User: The target is a Rap1a immunity protein domain-containing protein from Massilia horti, possibly just one domain of it.

Target sequence: MIFGLLVVVGGYAAGAGKTILFPPQLSSTDFVRQWRGAPGFPADWPPRVQGDKAYAEGYLAAVVDLTQGTKWCSPAQMEPGERDDRVIYAVEKSPTNTNAAKALLDQYVARFPCQ

Starting antibody Fv: VH: EVQLVQSGAEVKKPGASVKVSCKASGYTFTKNSIYWVRQAPGQGLEWIGEIDSPEGEQNFNEKFKSRATLTVDTSTSTAYLELSSLRSEDTAVYYCARYGAEEYWGQGTLVTVSS VL: DIQMTQSPSSLSASVGDRVTITCKASQNIRYFLAWFQQKPGKAPKGLIYSTDDLYSGVPSRFSGSGSGTDFTLTISSLQPEDFATYYCQQYNRPPLTFGQGTKVEIK

Here is the predicted structure of the unmutated complex.
């Protein structure tokens, strides 16, 4: 039996009757929350936490793929994991909740300008 | 359901070694880590270290690193803590635990070190 | 090593009370903070990880908050089964370290 593709279109009217499409735009606060993980190795994490982390990693990868080498430049002497952790930590410390991709990009640009 | 069952109480003399077992059931043991915590009588909790099954990668509290050995036997789904050169201050209840969607702990093993 | 200091060391409260326990880290641990409950003669039980995420099966009356160095466990309406000692734990850097514990006594 061929299983049909389930298309989820999130329609939600809030306040002024606007529809919020699913998934909603990711906030910087929500990105940091999804990035957190849990105690122990990733294989041990609750399934929700594993899913959240995988989503956040893909989201970050897309931001990096689009902008590295043009908007900012990766430092030659730093591992990508450390580079990314510094950016995410800067977003975590920020009091402003804004679009996650913008917040991440702004921190990459600020910390790792192209020479 | 996940269960961690530890070996029975031990009485040891100073200078001896002890090996505490922690048998896991109710989940696939091949991708989970086990961590060890102890609690001296009337005191708080102290982390000893952790081991990743099946690769056997370990992280230790430096305090115990020279005297503690963590091992895993995947064929029996059993983790082991061996602590050598025992001293009276090693008297404690020793717990194994695993991370997960629910946190799981063994029942504890009392190790008493006295002359 | 990162030292974790809990306050108060003990408290007494009535069923239905809101109970708050604080935990302070000696250095920034971001959100890498867990809370445990331990009843006499029993193994500890995890309540919260990542500052404010509840483990499965933990009642919603438990909540966590904080960031950086200052963290709080709240029990919104204390129940008889909540009589226990509570520990915070940091897992930002090895060695993982626990607070000294807070004993909650029910009057």
């Amino acid at each position: 039996m061929i299983f049909g593709l389930l298309v989820v279109v999130g329609g939600y009217a809030a306040g002024a009757g606007k529809t919020i499409l699913f998934p909603p735009q990711l906030s910087s606060t929500d990105f940091v929350r999804q990035w957190r993980g849990a105690p122990g190795f990733p294989a041990d994490w609750p399934p929700r936490v594993q899913g959240d982390k995988a989503y956040a990693e893909g989201y970050l990868a897309a931001v990096v793929d689009l902008t590295q080498g043009t908007k900012w430049c990766s430092p030659a002497q730093m591992e990508p994991g450390e580079r990314d952790d510094r950016v995410i930590y800067a977003v975590e410390k920020s009091p402003t909740n804004t679009n996650a991709a913008k917040a991440l990009l702004d921190q990459y640009v600020a910390r790792f300008p192209c020479q | 359901e996940v269960q961690l069952v530890q070996s029975g109480a031990e009485v040891k003399k100073p200078g001896a070694s002890v090996k505490v077992s922690c048998k896991a059931s109710g989940y696939t043991f091949t991708k989970n880590s086990i961590y060890w915590v102890r609690q001296a009588p009337g005191q708080g909790l102290e982390w000893i270290g952790e081991i990743d099954s099946p690769e056997g990668e370990q992280n230790f509290n430096e305090k115990f690193k020279s005297r503690a050995t963590l091992t895993v036997d995947t064929s029996t789904s059993t983790a082991y803590l061996e602590l050598s050169s025992l001293r009276s201050e090693d008297t404690a209840v020793y717990y194994c635990a695993r991370y997960g969607a629910e946190e799981y702990w063994g029942q504890g093993t009392l190790v008493t070190v006295s002359s | 090593d990162i030292q974790m200091t809990q306050s108060p060391s003990s408290l007494s409260a009535s069923v239905g009370d809101r109970v708050t326990i604080t935990c302070k880290a000696s250095q920034n641990i971001r959100y890498f903070l867990a809370w445990f409950q331990q009843k006499p003669g029993k193994a500890p039980k995890g309540l919260i990880y990542s500052t404010d995420d509840l483990y499965s099966g933990v009642p919603s009356r438990f909540s966590g908050s904080g960031s950086g160095t200052d963290f709080t466990l709240t029990i919104s309406s204390l129940q008889p089964e909540d009589f226990a000692t509570y520990y915070c734990q940091q897992y930002n850097r090895p060695p993982l370290t626990f607070g000294q514990g807070t004993k909650v006594e029910i009057k």

Where does the antibody sit?

Expert: With each chain numbered sequentially, it covers the target's loop from Arg36 to Phe41, nearby Asp44 and Pro46, and helical residues including Arg33, Arg48, Asp85, Tyr89 and Glu92. All structures and binding outcomes here are computed, not measured.

User: How would heavy-chain Tyr99→Asn and Gly100→Lys, with light-chain Tyr91→Arg, change engagement with the target?

Expert: Predicted engagement weakens greatly, so the starting antibody remains the working design. In it, heavy-chain Tyr99 in CDR-H3 lies against target Pro39, Gly40 and Asp44, and light-chain Tyr91 in CDR-L3 also meets Pro39. The mutant has no reliable placement. Aromatic rings suit proline, so losing both may matter, but the three replacements cannot be separated.

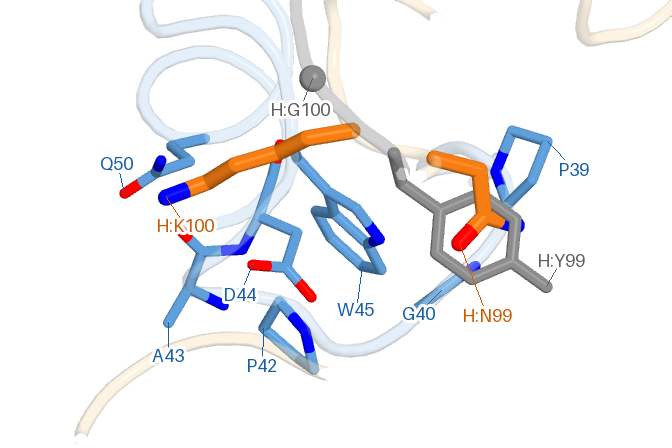
Heavy-chain Tyr99→Asn and Gly100→Lys near target Pro39, Gly40 and Asp44, with old side chains gray, new ones orange and target residues blue. These views use one predicted model apiece and draw its polar contacts as dashes; a bond that most other predictions lack is treated as absent in the text.

User: Is the mutant with heavy-chain Asp52→Gln and Ala101→Gly, plus light-chain Arg30→Tyr, going to bind worse?

Expert: Yes, it is predicted to bind worse, and is dropped. Light-chain Arg30 in CDR-L1 forms salt bridges with target Asp85 and Glu92 and leans on Tyr89. Tyrosine retains only Glu92, through packing and a hydrogen bond to its backbone. Light-chain Asn28 loses its hydrogen bond to target Tyr89, while light-chain Tyr31 shifts from target Arg36 and Glu92 to Thr29 and Arg33.

Heavy-chain Gln52 still meets target Phe41, but heavy-chain Gly101 only grazes target Pro46, where alanine rests. The lost salt bridges are a plausible cause, though not an isolated one.

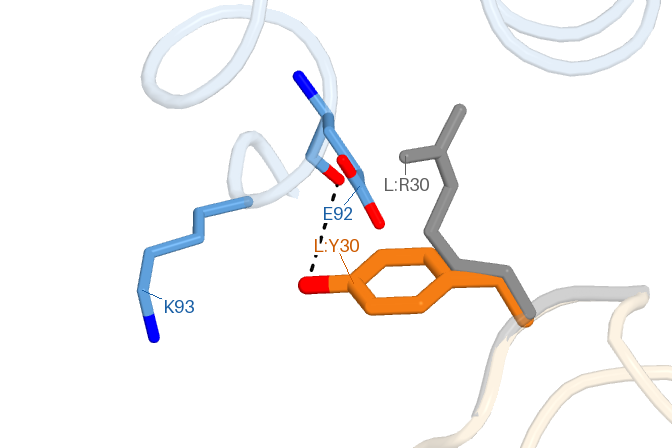
Light-chain Arg30→Tyr beside target Glu92 and Lys93.

User: Should I expect heavy-chain Ser33→Ile, with light-chain Tyr31→Arg and Tyr91→Trp, to boost binding?

Expert: No, expect a steep decline, with no dependable complex modelled. Heavy-chain Ser33 in CDR-H1 touches target Phe41 and hydrogen bonds to Asp44, which isoleucine's side chain cannot do. Light-chain Arg31 would bring positive charge beside target Arg36, and light-chain Trp91 may crowd target Pro39. Any of these could contribute, and none is kept.

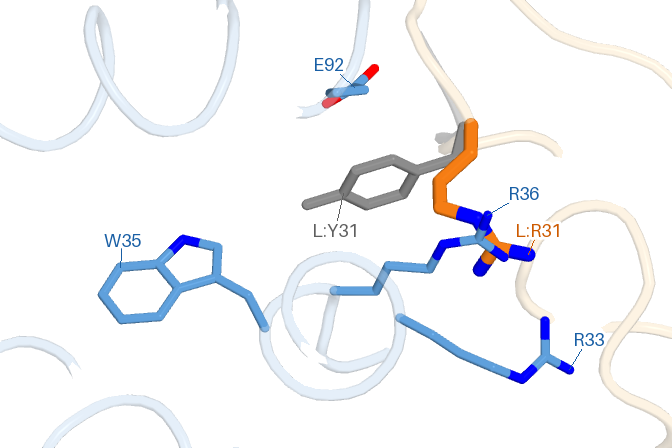
Light-chain Tyr31→Arg near target Arg33, Arg36 and Glu92.

User: Does heavy-chain Asp52→Asn with light-chain Tyr31→Phe hurt binding?

Expert: No, the pair is predicted to help, and this becomes the working design. Heavy-chain Asn52 in CDR-H2 meets target Phe41 as aspartate does, and light-chain Phe31 keeps tyrosine's contacts with target Arg36 and Glu92. Unchanged contacts do not explain the gain. Removing a charge beside an aromatic ring, or a hydroxyl with no hydrogen bond to the target, might make burial easier.

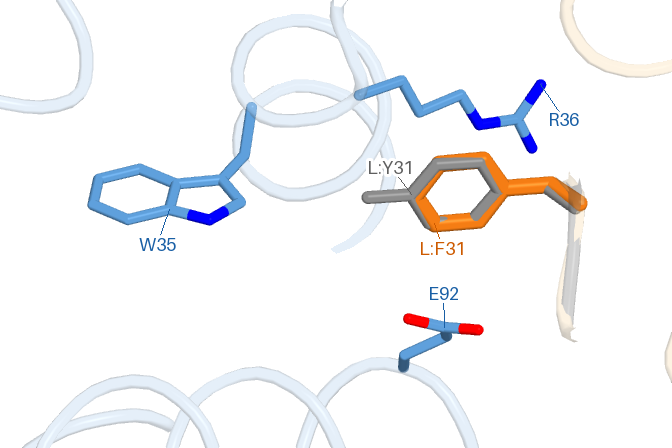
Light-chain Tyr31→Phe beside target Trp35, Arg36 and Glu92.

User: How would heavy-chain Glu57→Lys change engagement?

Expert: It sharply weakens predicted engagement and is set aside. This CDR-H2 glutamate rests against target Phe41, whereas the lysine mutant cannot be placed with confidence. Glu57 has no salt bridge to the target to lose, so its contacts leave the size of the drop unexplained.

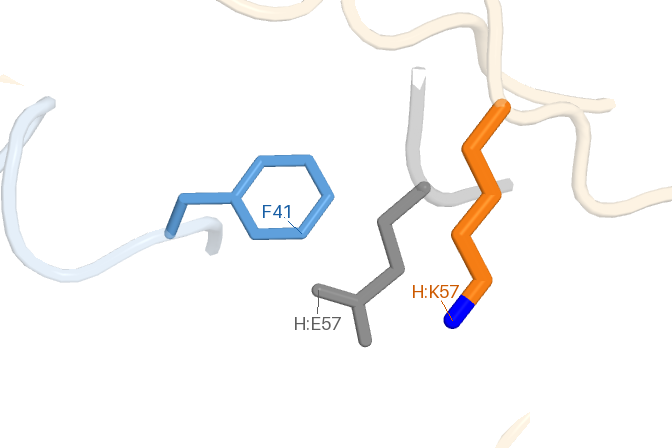
Heavy-chain Glu57→Lys beside target Phe41.

User: Is the mutant with heavy-chain Ile51→Val and Tyr99→Val, plus light-chain Phe31→Trp, going to bind worse?

Expert: Yes, far worse by prediction, with no trustworthy binding arrangement, so the working design stands. Heavy-chain Ile51 only skims target Phe41. Valine at heavy-chain 99 probably cannot span target Pro39, Gly40 and Asp44 as tyrosine does, and light-chain Trp31 may be too bulky against target Arg36 and Glu92. Their individual effects are unknown.

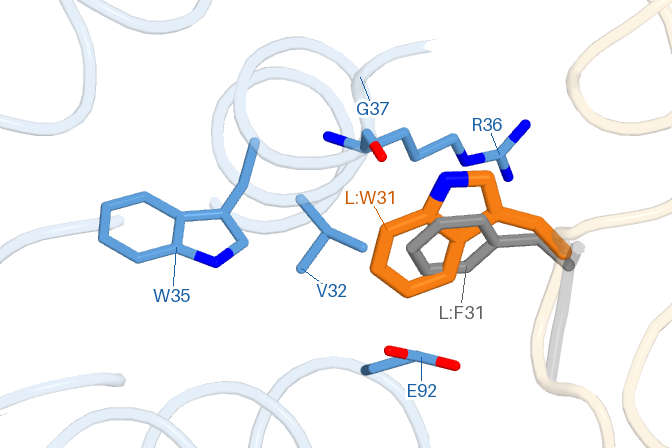
Light-chain Phe31→Trp near target Val32, Arg36 and Glu92.

User: Should I expect heavy-chain Asn52→Gln and Ser53→Pro, with light-chain Leu96→Arg, to boost binding?

Expert: Yes, a boost is predicted, and all three enter the working design. Heavy-chain Gln52 keeps the contact with target Phe41. Neither serine nor proline at heavy-chain 53 holds a lasting target contact, though proline may stiffen CDR-H2. Light-chain Arg96 just reaches target Pro39 and Gly40, where leucine makes no persistent contact. No single replacement can take the credit, particularly as Gln52 also appears in the earlier, weaker-predicted mutant with light-chain Tyr30.

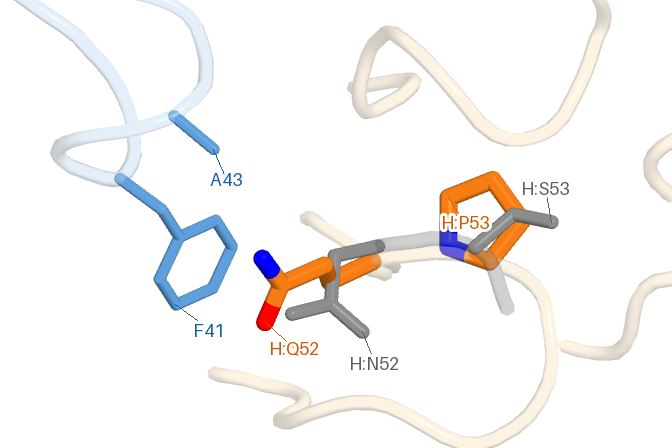
Heavy-chain Asn52→Gln and Ser53→Pro near target Phe41 and Ala43.

User: Does heavy-chain Glu57→Lys hurt binding in this new background?

Expert: No, predicted binding is essentially unchanged, and Glu57 stays. Lysine lies against target Phe41 just as glutamate does, plausibly through the hydrocarbon stretch both possess. Given its earlier result, tolerance for this charge reversal seems to depend on the surrounding residues.

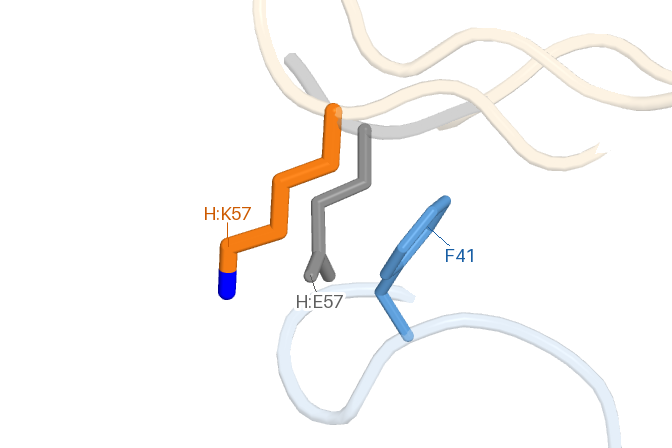
Heavy-chain Glu57→Lys next to target Phe41.

User: How would heavy-chain Gly100→Trp, with light-chain Phe31→Gln and Arg96→Gln, change engagement?

Expert: Modelled engagement falls greatly, and none of them carries forward. Heavy-chain Gly100 brushes target Asp44, where tryptophan may not fit. The light-chain replacements remove the ring against target Arg36 and Glu92 and shorten the side chain that just reaches Pro39 and Gly40. With the mutant's position uncertain, these remain possible explanations.

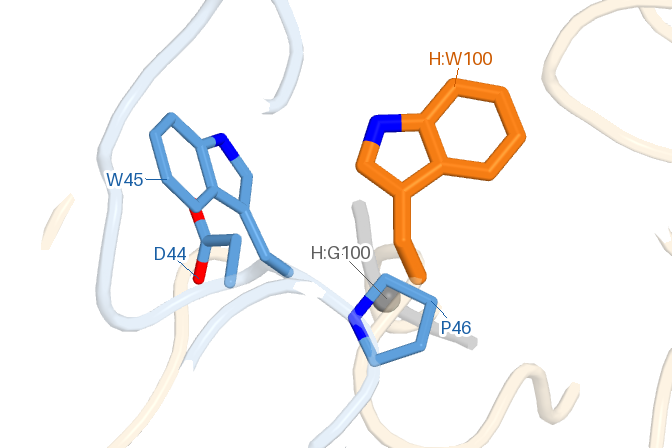
Heavy-chain Gly100→Trp near target Asp44, Trp45 and Pro46.

User: Is the light-chain Asn92→Ser mutant going to bind worse?

Expert: No, it is predicted to bind about equally, and Asn92 is retained. Neither side chain at this CDR-L3 position stays in contact with the target, which probably explains why exchanging small polar residues matters little.

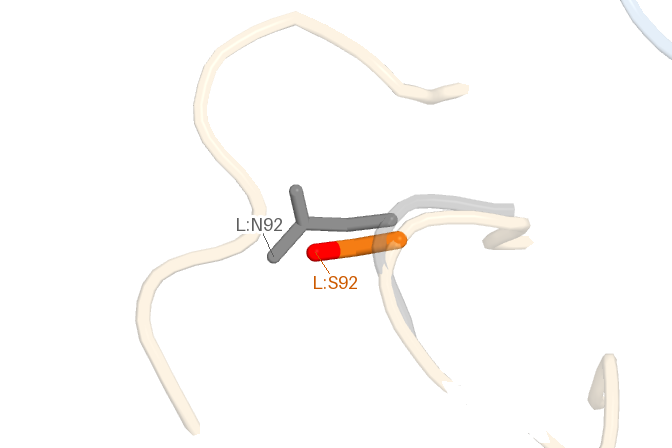
Light-chain Asn92→Ser, with no target residue close enough to be drawn.

User: Should I expect heavy-chain Ala101→Tyr to boost binding?

Expert: No, expect a large decline in predicted binding, so alanine stays. Its methyl group sits against target Pro46, and with tyrosine no convincing complex emerges. This lone replacement suggests that there is little room at this part of CDR-H3, even for a ring that often pairs well with proline.

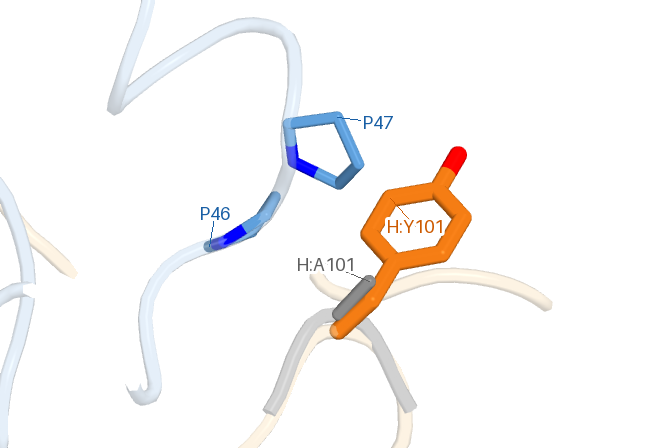
Heavy-chain Ala101→Tyr beside target Pro46 and Pro47.

User: Does heavy-chain Ser33→Thr with light-chain Ser50→His hurt binding?

Expert: Yes, it is predicted to hurt severely, and both serines remain. Heavy-chain Ser33 makes side-chain and backbone hydrogen bonds with target Asp44. Light-chain Ser50 in CDR-L2 bonds to target Arg36 through its own backbone, and also to the backbone of Gly37. The mutant's placement is unreliable. Such close approaches may leave no space for an extra methyl or a ring, though either replacement could be responsible.

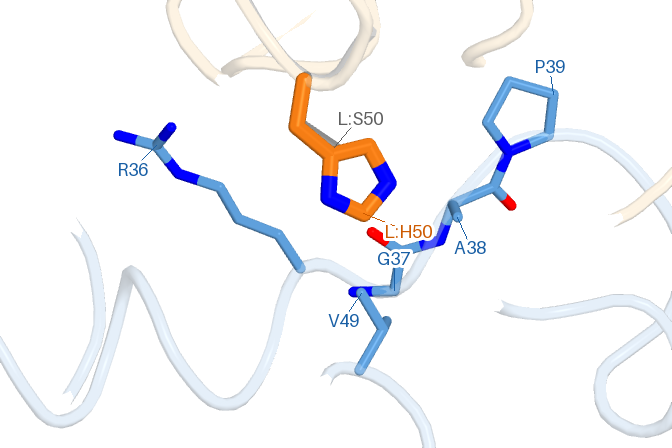
Light-chain Ser50→His near target Arg36, Gly37 and Ala38.

User: How would heavy-chain Tyr99→Asn and Gly100→His, with light-chain Phe31→Arg, change engagement?

Expert: Predicted engagement is far weaker, without a credible bound structure, so the working design is unchanged. The heavy-chain replacements remove the ring over target Pro39 and Gly40 and add bulk near Asp44. Light-chain Arg31 could attract target Glu92 but might be repelled by Arg36. Every mutant so far lacking heavy-chain Tyr99 fares poorly, though always alongside other replacements.

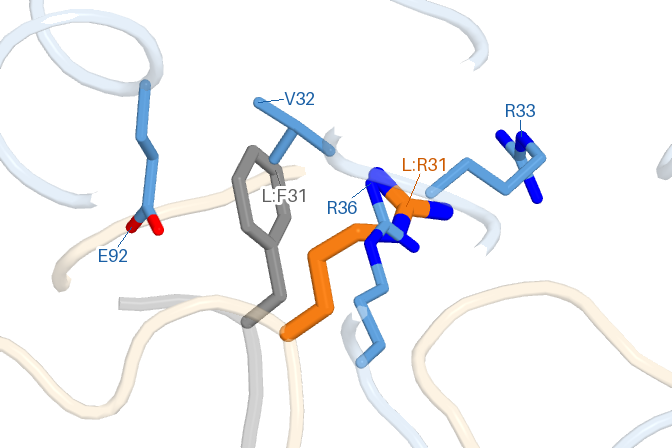
Light-chain Phe31→Arg near target Arg33, Arg36 and Glu92.

User: Is the light-chain Phe32→Asn mutant going to bind worse?

Expert: No, it is predicted to bind better, and becomes the working design. This CDR-L1 phenylalanine only grazes target Arg36, and asparagine has no consistent target contact. Light-chain Ser50 even loses its hydrogen bond to target Gly37. The gain belongs to this replacement, but the contacts do not explain it. Perhaps a smaller, polar residue lets its neighbours settle more comfortably.

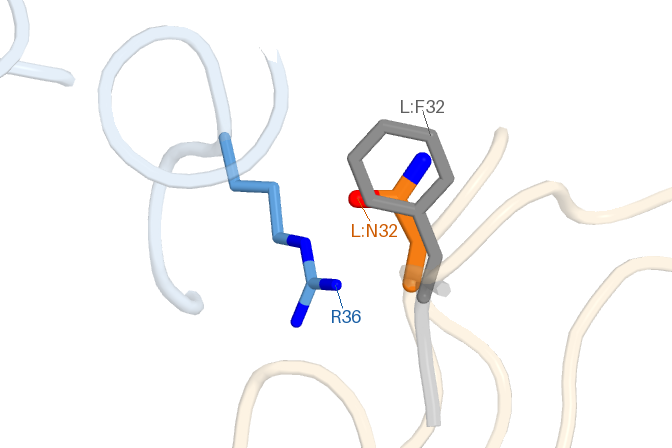
Light-chain Phe32→Asn near target Arg36.

User: Should I expect light-chain Phe31→Leu and Ser50→Phe to boost binding?

Expert: No, a major decline is predicted, and neither is adopted. Leucine lacks the flat face that light-chain Phe31 offers target Arg36 and Glu92. A ring at light-chain 50 may obstruct the close approach needed for its backbone hydrogen bond to target Arg36. No well-defined complex is modelled, and the two effects cannot be told apart.

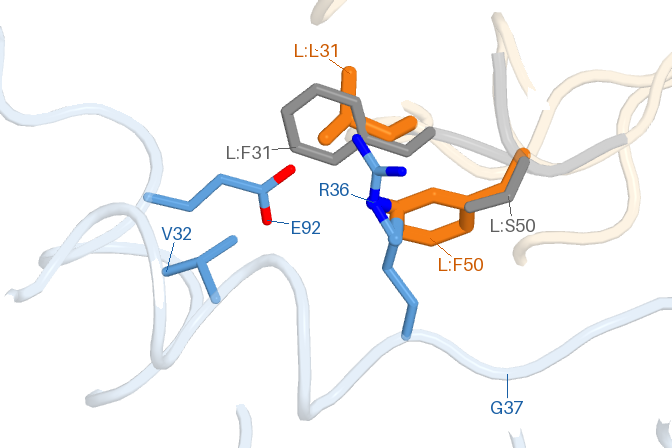
Light-chain Phe31→Leu and Ser50→Phe near target Arg36, Gly37 and Glu92.

User: Does light-chain Tyr91→Leu hurt binding?

Expert: Yes, it hurts predicted binding greatly, so tyrosine stays. Its ring lies against target Ala38 and Pro39, while the leucine mutant has no dependable placement. Hydrophobicity alone seems insufficient here. The earlier arginine and tryptophan mutants, though carrying other replacements, are consistent with a need for tyrosine's particular shape.

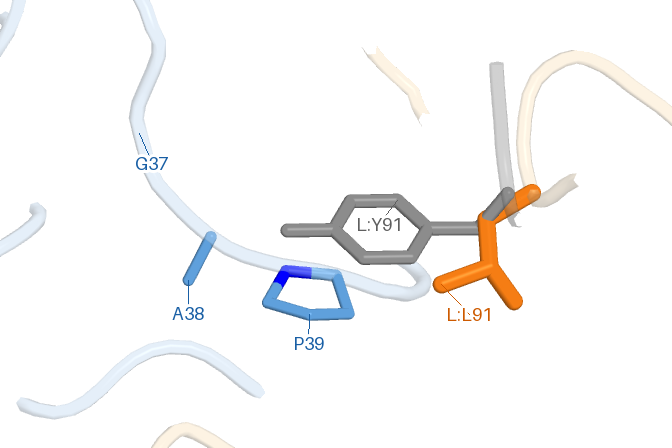
Light-chain Tyr91→Leu beside target Gly37, Ala38 and Pro39.

User: How would light-chain Asn28→Met and Tyr49→Asp change engagement?

Expert: They greatly weaken predicted engagement, leaving the bound arrangement uncertain, and are not kept. Light-chain Asn28 hydrogen bonds to target Tyr89, a role methionine fills poorly. Light-chain Tyr49, a framework residue, covers target Ala38, Pro39 and Val49 and hydrogen bonds to Arg48. Aspartate might attract that arginine but would give up the broad packing surface. Either loss could matter.

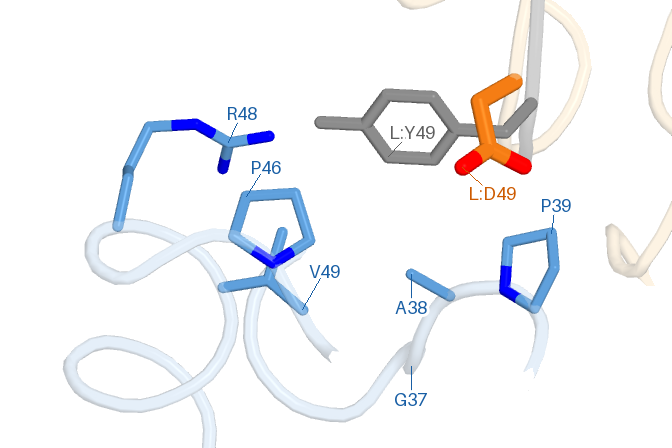
Light-chain Tyr49→Asp near target Ala38, Pro39, Arg48 and Val49.

User: Which design is best overall, and what does this target want?

Expert: The best carries heavy-chain Asp52→Gln and Ser53→Pro with light-chain Tyr31→Phe, Phe32→Asn and Leu96→Arg. It is predicted to bind far better than the start, with a confidently modelled interface.

Its sequence: VH: EVQLVQSGAEVKKPGASVKVSCKASGYTFTKNSIYWVRQAPGQGLEWIGEIQPPEGEQNFNEKFKSRATLTVDTSTSTAYLELSSLRSEDTAVYYCARYGAEEYWGQGTLVTVSS VL: DIQMTQSPSSLSASVGDRVTITCKASQNIRFNLAWFQQKPGKAPKGLIYSTDDLYSGVPSRFSGSGSGTDFTLTISSLQPEDFATYYCQQYNRPPRTFGQGTKVEIK

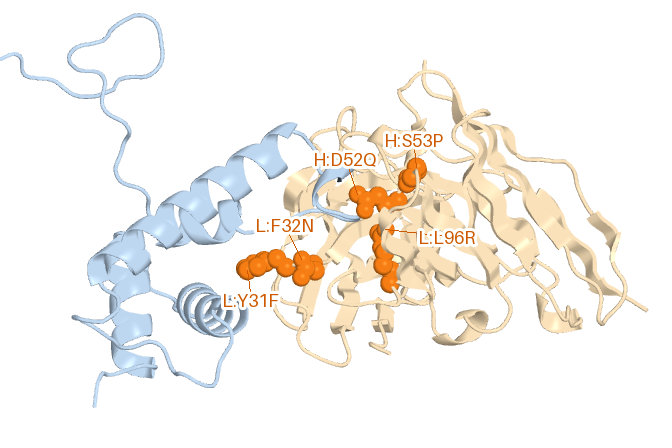
The whole final complex, with the target pale blue, the binder pale orange and side chains that differ from the start as orange spheres.

The predictions favor tyrosines around target Pro39, at heavy-chain 99 and light-chain 49 and 91, with the clearest evidence for 91. They favor phenylalanine at light-chain 31 against target Arg36 and Glu92, and asparagine over phenylalanine at light-chain 32. Target Phe41 is surrounded by heavy-chain Ser33, Glu50, Gln52 and Glu57, and the improved designs have a neutral amide at 52.

The favored designs also keep complementary charges. Light-chain Arg30 pairs with target Asp85 and Glu92, while light-chain Asp52 and Asp53, never varied here, both pair with target Arg33, and respectively with Arg36 and Arg48. Light-chain Asn28 adds a hydrogen bond to target Tyr89.

Where the chains approach closely, the predictions favor small residues: heavy-chain Ser33 and Gly100 by target Asp44, heavy-chain Ala101 against target Pro46, and light-chain Ser50 by target Arg36. They argue against adding bulk there, removing the interface tyrosines or giving up the salt bridges, although much of that evidence comes from combined replacements.